# Reading a Binder Against a MORN Repeat Protein

The surface we want to cover is a face of β-strands edged by loops. It is studded with arginines, has an acidic patch at one end, and offers a few exposed aromatic, proline and glycine residues between them. It belongs to a MORN repeat protein from the Terrabacteria group, and the sequence here may be just one domain of it. Our binder is a small helical protein of 73 residues that lays its second and third helices across this face.

Structures and binding effects alike are computed by a structure prediction model that judges the interface; nothing here is measured.

Target sequence: MIRVDEDDLDSEPYGPVLHREKPFTGETEDRLPDGTLVSRTTYVNGLPDGPEKEWYNDGSLRSEGQFQRGVPVGVQRTWNPDGNLVREIEFSDGGRVLHRRGFDTAGNVLWEDAG

Starting binder sequence: YELSPELQAKLDETLEKLKKVKNLGEAVDLMDDLLVEVAVNFLPEDYDIVKRALKAVYRPIQRAMAAAGIGYN

In the starting model, the binder's helix 3 does much of the work. Its Lys55, Arg59 and Arg63 face the target's acidic Glu6, Asp7 and Asp30, while Tyr47 sits against target Phe67 and Pro72. Helix 2 runs over target arginines 62, 87 and 100. Each trial below changes the best design so far.

## Helix 3 and the arginine face

Trial 1 is Pro44Glu + Tyr47Phe + Arg63Phe + Tyr72Asp, and predicted affinity falls sharply. The model no longer places the binder with confidence, so the new contacts can't be read. Before the change, binder Arg63 forms a salt bridge with target Asp30, and Tyr72 hydrogen-bonds to target Asn57. Phenylalanine cannot replace that positive charge, which may contribute, but four changes arrive together. The starting design stays the best so far.

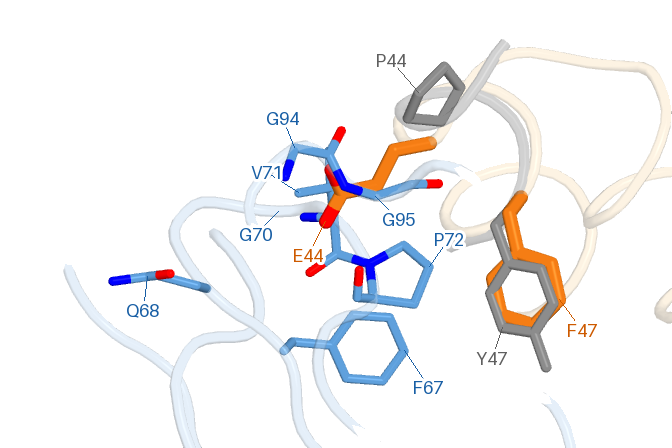
Pro44Glu and Tyr47Phe near target Phe67, Val71, Pro72 and Gly95, with the old side chains gray, the new ones orange, the target's residues blue, and the variant laid onto the earlier design's pose. Each close-up shows one of several predicted models, with close polar atoms joined by dashes; a bond that most other predictions lack is treated as absent in the text.

Trial 2 is Val36Glu + Leu43Glu + Asp48Glu + Ala67Glu, and predicted affinity rises. On helix 2, Val36 only rests on target Arg87; Glu36 forms salt bridges with target Arg87 and Arg100. In the loop before helix 3, Glu43 gains a salt bridge with target Arg96, where leucine had no steady partner. On helix 3, Glu48 keeps Pro48 and adds Phe67, while Glu67 reaches target Pro33. Negative charge facing arginines is a likely reason, though the trial can't say which change matters. All four carry forward.

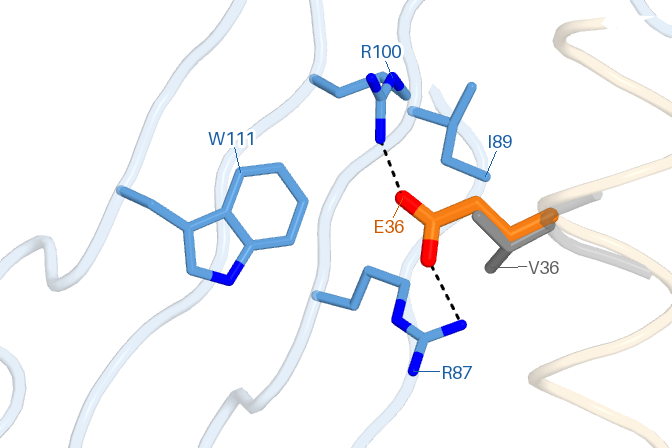
Val36Glu on helix 2, beside target Arg87, Ile89, Arg100 and Trp111.

## Helix 2 at Tyr56, and the loop into helix 3

Trial 3 is Gln8Phe + Val28Tyr, and binding is again predicted to improve. On helix 1, Gln8 gives up its hydrogen bond to target Tyr14, and Phe8 finds no steady partner. On helix 2, Val28 touches target Arg62, whereas Tyr28 covers both Arg62 and Tyr56. The larger aromatic side chain plausibly helps, but the two changes are not separated. Both join the best design so far.

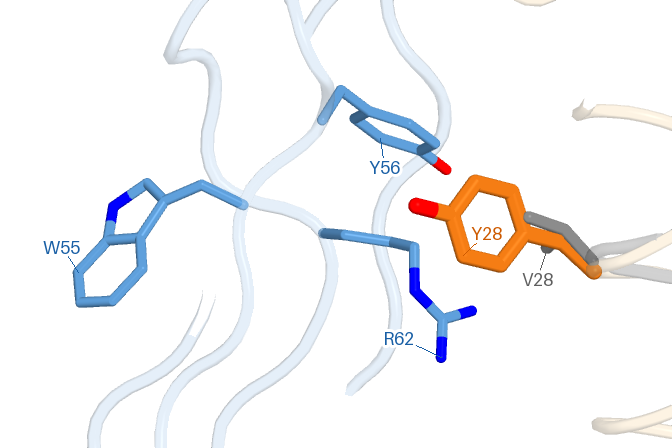
Val28Tyr on helix 2, with target Trp55, Tyr56 and Arg62.

Trial 4 is Phe42Trp + Glu45Met, and predicted affinity hardly moves. Residue 42, in the loop before helix 3, grazes target Arg96 as either phenylalanine or tryptophan. At the start of helix 3, Glu45 rests on target Val71, and Met45 only brushes it. Neither contact seems to weigh much here. The best design so far is kept unchanged.

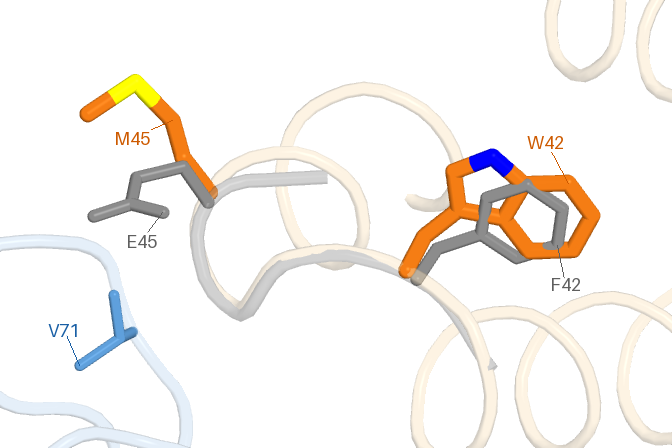
Glu45Met and Phe42Trp, with target Val71.

## The acidic patch

Trial 5 is Tyr47Phe + Lys55Glu, both on helix 3, and binding is predicted to weaken drastically. No reliable placement of the binder emerges. In the best design so far, Lys55 forms a salt bridge with target Glu6 and a hydrogen bond to Ser39. Glutamate would set negative charge against negative charge, a likely problem, although the loss of Tyr47's hydroxyl comes along with it. Neither change is kept.

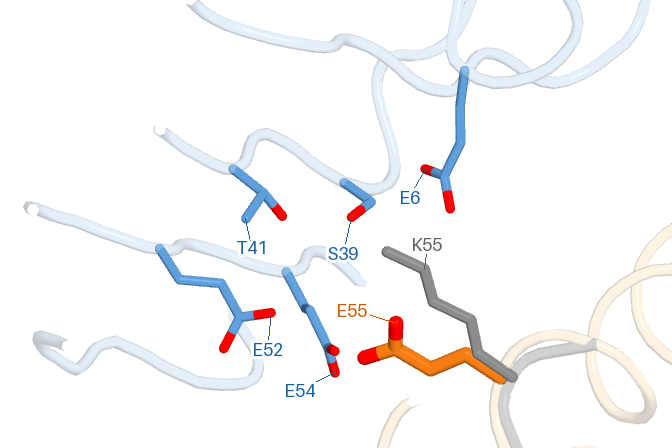
Lys55Glu among target Glu6, Ser39, Thr41, Glu52 and Glu54, with the variant laid onto the earlier design's pose.

Trial 6 is Ala39Leu + Arg63Ile, and predicted affinity drops steeply, once more without a dependable pose. Ala39, on helix 2, is a small residue against target Phe91. Arg63, on helix 3, now bridges both Asp7 and Asp30 of the target and hydrogen-bonds to the backbone of Arg31. Isoleucine has no charge to offer those aspartates, which may explain part of the fall; the bulkier Leu39 could matter too. The best design so far stands.

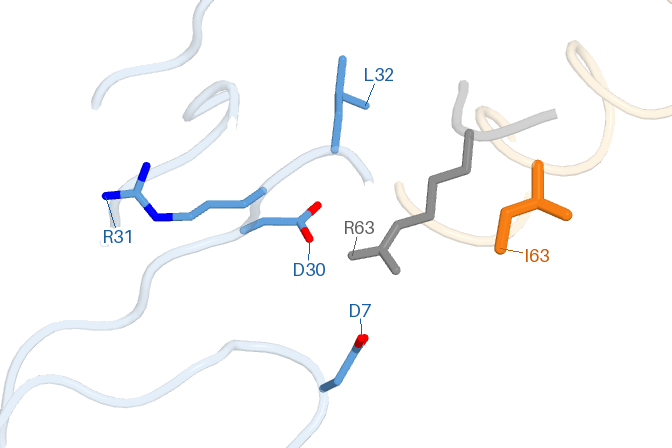
Arg63Ile near target Asp7, Asp30, Arg31 and Leu32, with the variant laid onto the earlier design's pose.

## The binder's first residues and Tyr14

Trial 7 is Tyr1Gly + Tyr58Phe, and predicted affinity rises. The direct contacts don't explain it: residue 1 merely grazes target Tyr14 before and after, and residue 58, on helix 3, has no steady target contact in either form. Elsewhere, the binder's Tyr47 picks up a hydrogen bond to target Gln76, but whether that drives the gain is unclear. Both changes are carried forward.

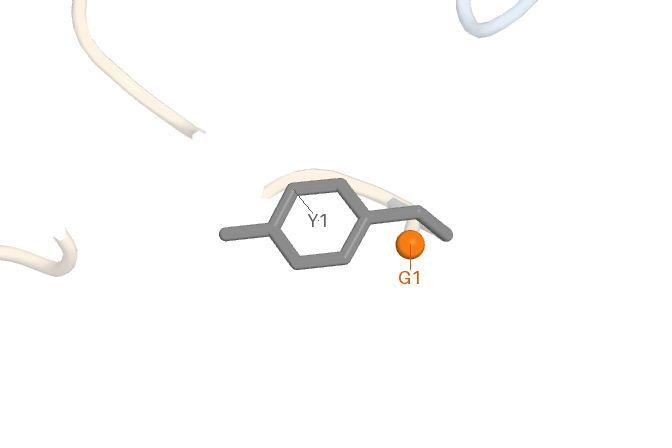
Tyr1Gly at the start of the binder, with no target residue close enough to be drawn.

Trial 8 is Glu2Thr + Leu3Ile, and the prediction stays essentially level. Both residues lie in the opening loop, against target Tyr14. Thr2 still rests on that ring, while Ile3 touches it only lightly. This edge appears tolerant of modest swaps. The best design so far doesn't change.

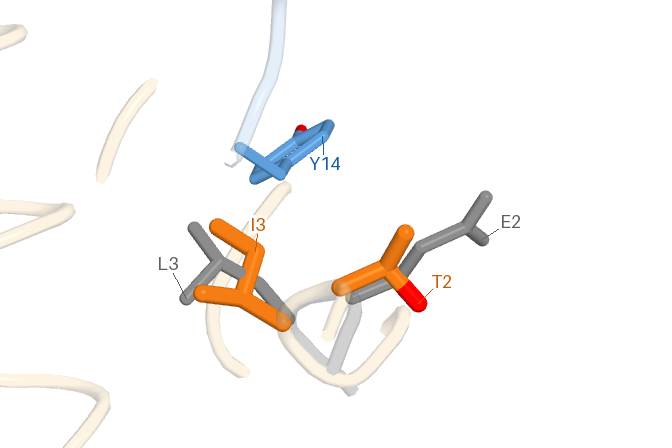
Glu2Thr and Leu3Ile, with target Tyr14.

Trial 9 is Glu45Leu + Arg63Lys, and binding is predicted to be about equal. Leu45 keeps target Val71 and adds Gly70. Lys63 loses the hydrogen bond to the backbone of target Arg31 but holds the salt bridges with Asp7 and Asp30. Keeping the positive charge probably helps this pair hold level. Neither change is adopted.

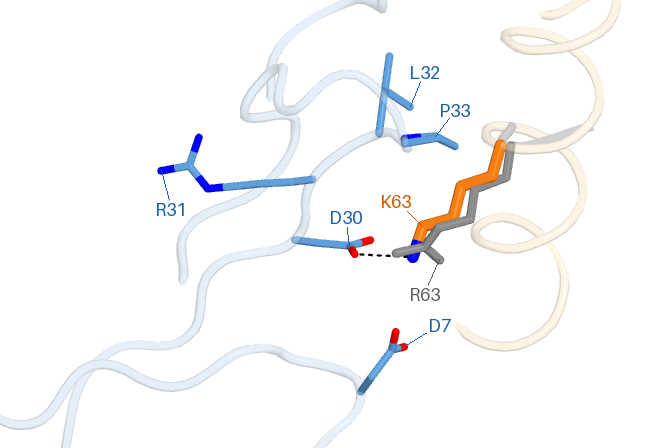
Arg63Lys near target Asp7, Asp30, Arg31, Leu32 and Pro33.

## Charges at both ends of the interface, and residue 28

Trial 10 is Glu2Asp + Glu43Ser + Arg59Asp + Tyr72Lys, and predicted affinity falls. On helix 3, Arg59 bridges target Asp7 and Asp30; Asp59 instead sits near Glu6 and Asp30 with the same charge as they carry. Ser43 loses the salt bridge with target Arg96, and Lys72 leaves Tyr56 and Pro81 for Asp58. Like charges at residue 59 are a probable cost, but not an isolated one. The best design so far remains.

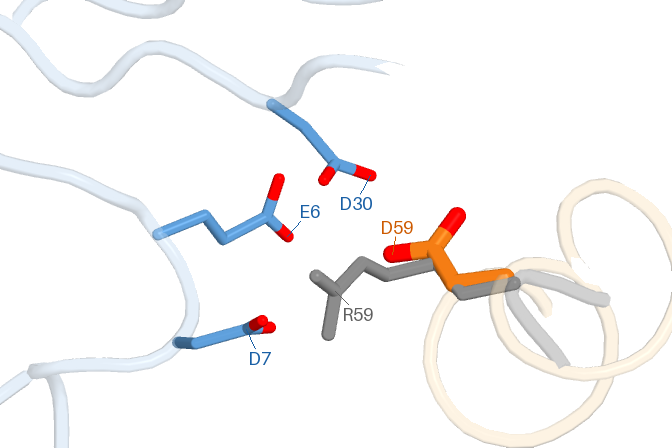
Arg59Asp near target Glu6, Asp7 and Asp30.

Trial 11 is Tyr28Val + Glu43Leu, and binding is predicted to diminish. Val28 still touches target Arg62 but no longer reaches Tyr56, and Leu43 has no steady contact where Glu43 bridged Arg96. The smaller side chain and the missing charge are both reasonable suspects. Neither change goes forward.

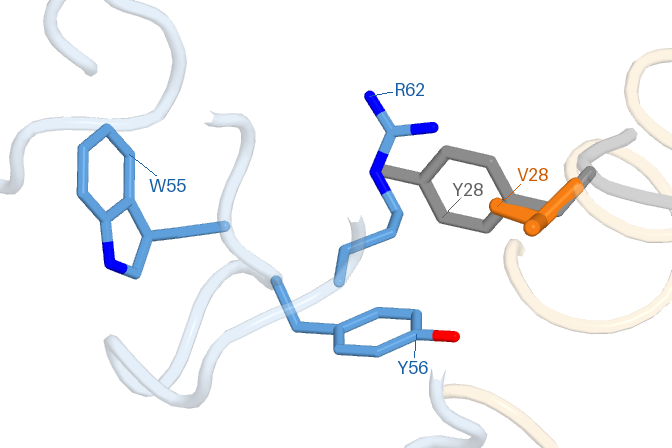
Tyr28Val near target Trp55, Tyr56 and Arg62.

Trial 12 is Tyr28Ala + Lys51Asn + Arg52Tyr + Arg59Tyr, and predicted affinity plunges as the binder shifts on the target. Asn51 loses Lys51's salt bridges with target Glu52 and Glu54. Tyr52 packs against Tyr14, Gly15 and Leu47, but gives up Arg52's hydrogen bonds to the backbone of Glu12 and Gly15. Tyr59 meets Ser11 and Tyr43 instead of the acids, and Ala28 barely reaches the target. Removing three positive charges from helix 3 likely hurts against so acidic a patch. The best design so far is retained.

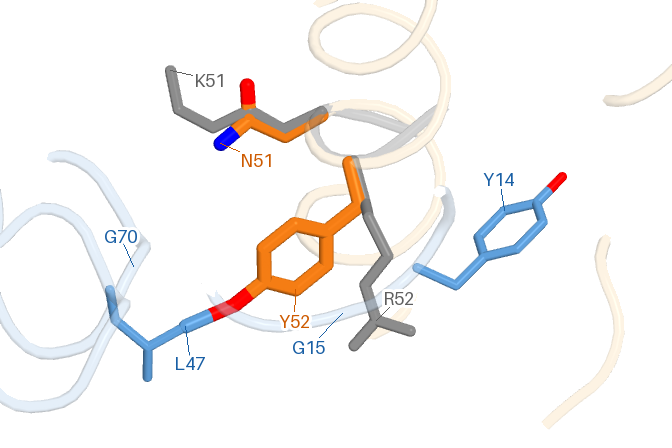
Arg52Tyr and Lys51Asn near target Tyr14, Gly15, Leu47 and Gly70, with the old binder laid onto the new pose.

Trial 13 is Leu3Phe + Glu43Leu + Glu45Pro + Gln62Gly, and a severe loss of binding is predicted. Phe3 stays on target Tyr14, but Leu43 merely grazes Arg96 and Pro45 lets go of Val71. On helix 3, Gln62 packs on Leu32 and Val38 and hydrogen-bonds to Asn57; glycine, with no side chain, keeps none of this. That loss may matter, though the blame can't be divided. All four are set aside.

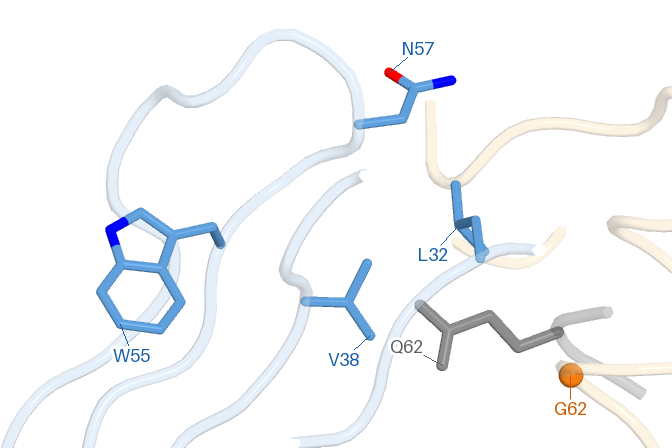
Gln62Gly near target Leu32, Val38, Trp55 and Asn57.

## Arg87, Arg100 and the Asn57 edge

Trial 14 is Gly1Thr + Glu36Gly, and predicted affinity is practically unchanged. Residue 1 still grazes target Tyr14. Gly36 loses the salt bridges with target Arg87 and Arg100, and the neighboring Asp33 loses its own with Arg87. The contacts don't explain why so little changes; perhaps these surface charges add less than they seem to. The best design so far stays put.

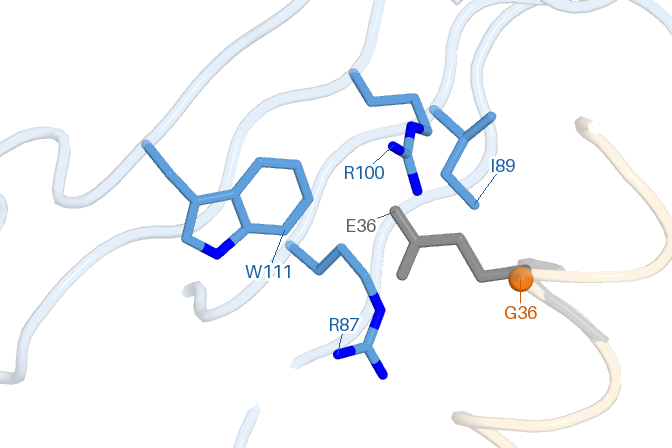
Glu36Gly near target Arg87, Ile89, Arg100 and Trp111.

Trial 15 is Tyr28Gly + Val40Asp + Lys51Glu + Gln62Asn, and predicted affinity collapses, with no trustworthy pose to inspect. Before the change, Tyr28 covers target Tyr56 and Arg62, Val40 rests on Arg100, Lys51 bridges Glu52 and Glu54, and Gln62 holds Asn57. Glu51 would probably repel those two target glutamates, but it is one change of four. None is kept.

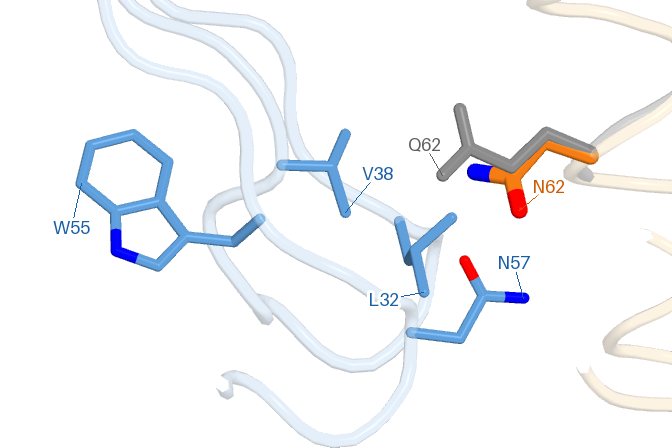
Gln62Asn near target Leu32, Val38, Trp55 and Asn57, with the variant laid onto the earlier design's pose.

Trial 16 is Val40Trp + Phe42Trp + Gln62Arg + Arg63His, and binding is predicted to weaken. Trp40, on helix 2, spreads over target Val97, Arg100 and residues 113 to 115. Arg62 gains a salt bridge with Asp30, but His63 gives up Arg63's bridges with Asp7 and Asp30 and rests on Leu32. Losing that firm positive charge may outweigh the added contact. The best design so far holds its place.

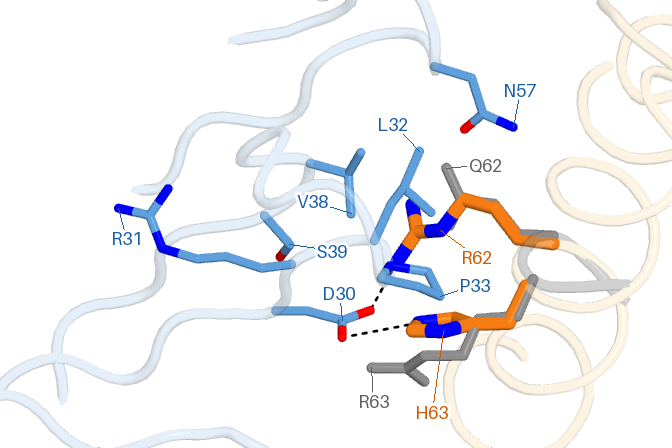
Gln62Arg and Arg63His near target Asp30, Arg31, Leu32, Pro33, Val38, Ser39 and Asn57.

Trial 17 is Glu2Val + Leu24Tyr, and predicted affinity declines. Val2 still packs on target Tyr14, and Tyr24, on helix 2, gains contact with Tyr56 and Asn57. Meanwhile, Lys55 swaps its salt bridge with Glu6 for one with Glu52. These contacts give no clear reason for the decline. Neither change is carried forward.

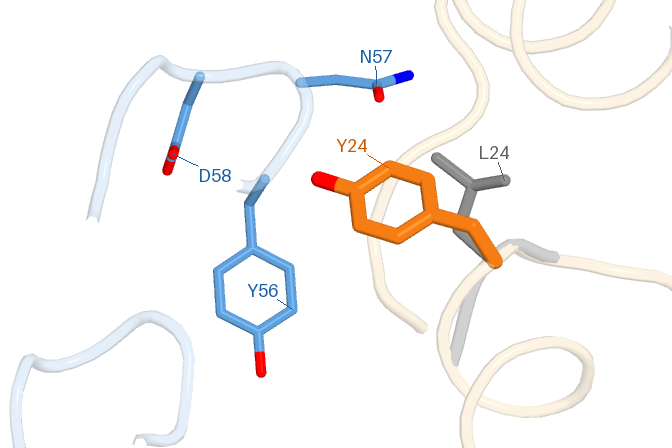
Leu24Tyr near target Tyr56, Asn57 and Asp58.

## The whole interface

The overall best is therefore the design from trial 7, carrying the changes of trials 2, 3 and 7. It is predicted to bind far more strongly than the start.

Final binder sequence: GELSPELFAKLDETLEKLKKVKNLGEAYDLMDDLLEEVAVNFEPEDYEIVKRALKAVFRPIQRAMAEAGIGYN

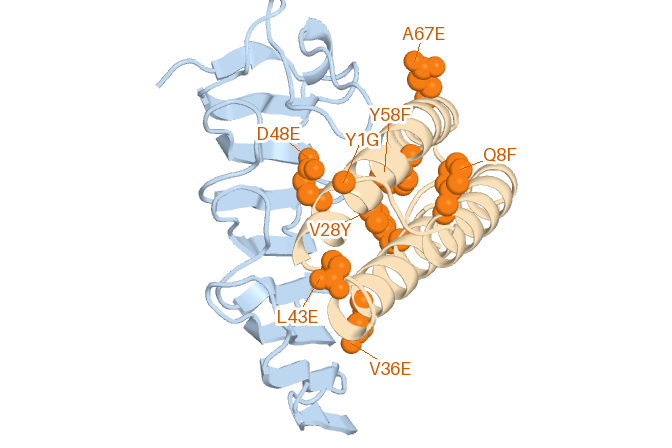
The whole final complex, with the target pale blue, the binder pale orange, and the side chains that differ from the start as orange spheres.

## What this target wants from a binder

The predictions favor a positively charged helix 3 over the target's acidic patch. Position 63 wants arginine or lysine: lysine holds level, while the sets with phenylalanine, isoleucine or histidine all do worse. Positions 51, 55 and 59 also appear to want positive charge, and acidic residues there are best avoided. Arginine at 52 suits the loop backbone at target Glu12 and Gly15. Those readings rest on changes made together.

Nearby, glutamine at 62 and tyrosine at 47 look worth keeping, again without isolated proof. On helix 2, position 28 seems to favor a tyrosine that covers target Tyr56 and Arg62; every set that shrinks it loses predicted affinity. Glutamate at 43 suits target Arg96, and every set that removes it does worse. Glutamate at 36 looks equally apt beside Arg87 and Arg100, yet glycine there costs almost nothing.

There is freedom at 45, where methionine and leucine are tolerated, and in modest swaps at 2 and 3. Extra contact alone is a poor guide: larger aromatics at 24 and 40 add contacts in sets that still lose predicted affinity. The safest reading is to match the target's charges first, keep the tyrosine at 28, and test single changes before crediting any one of them.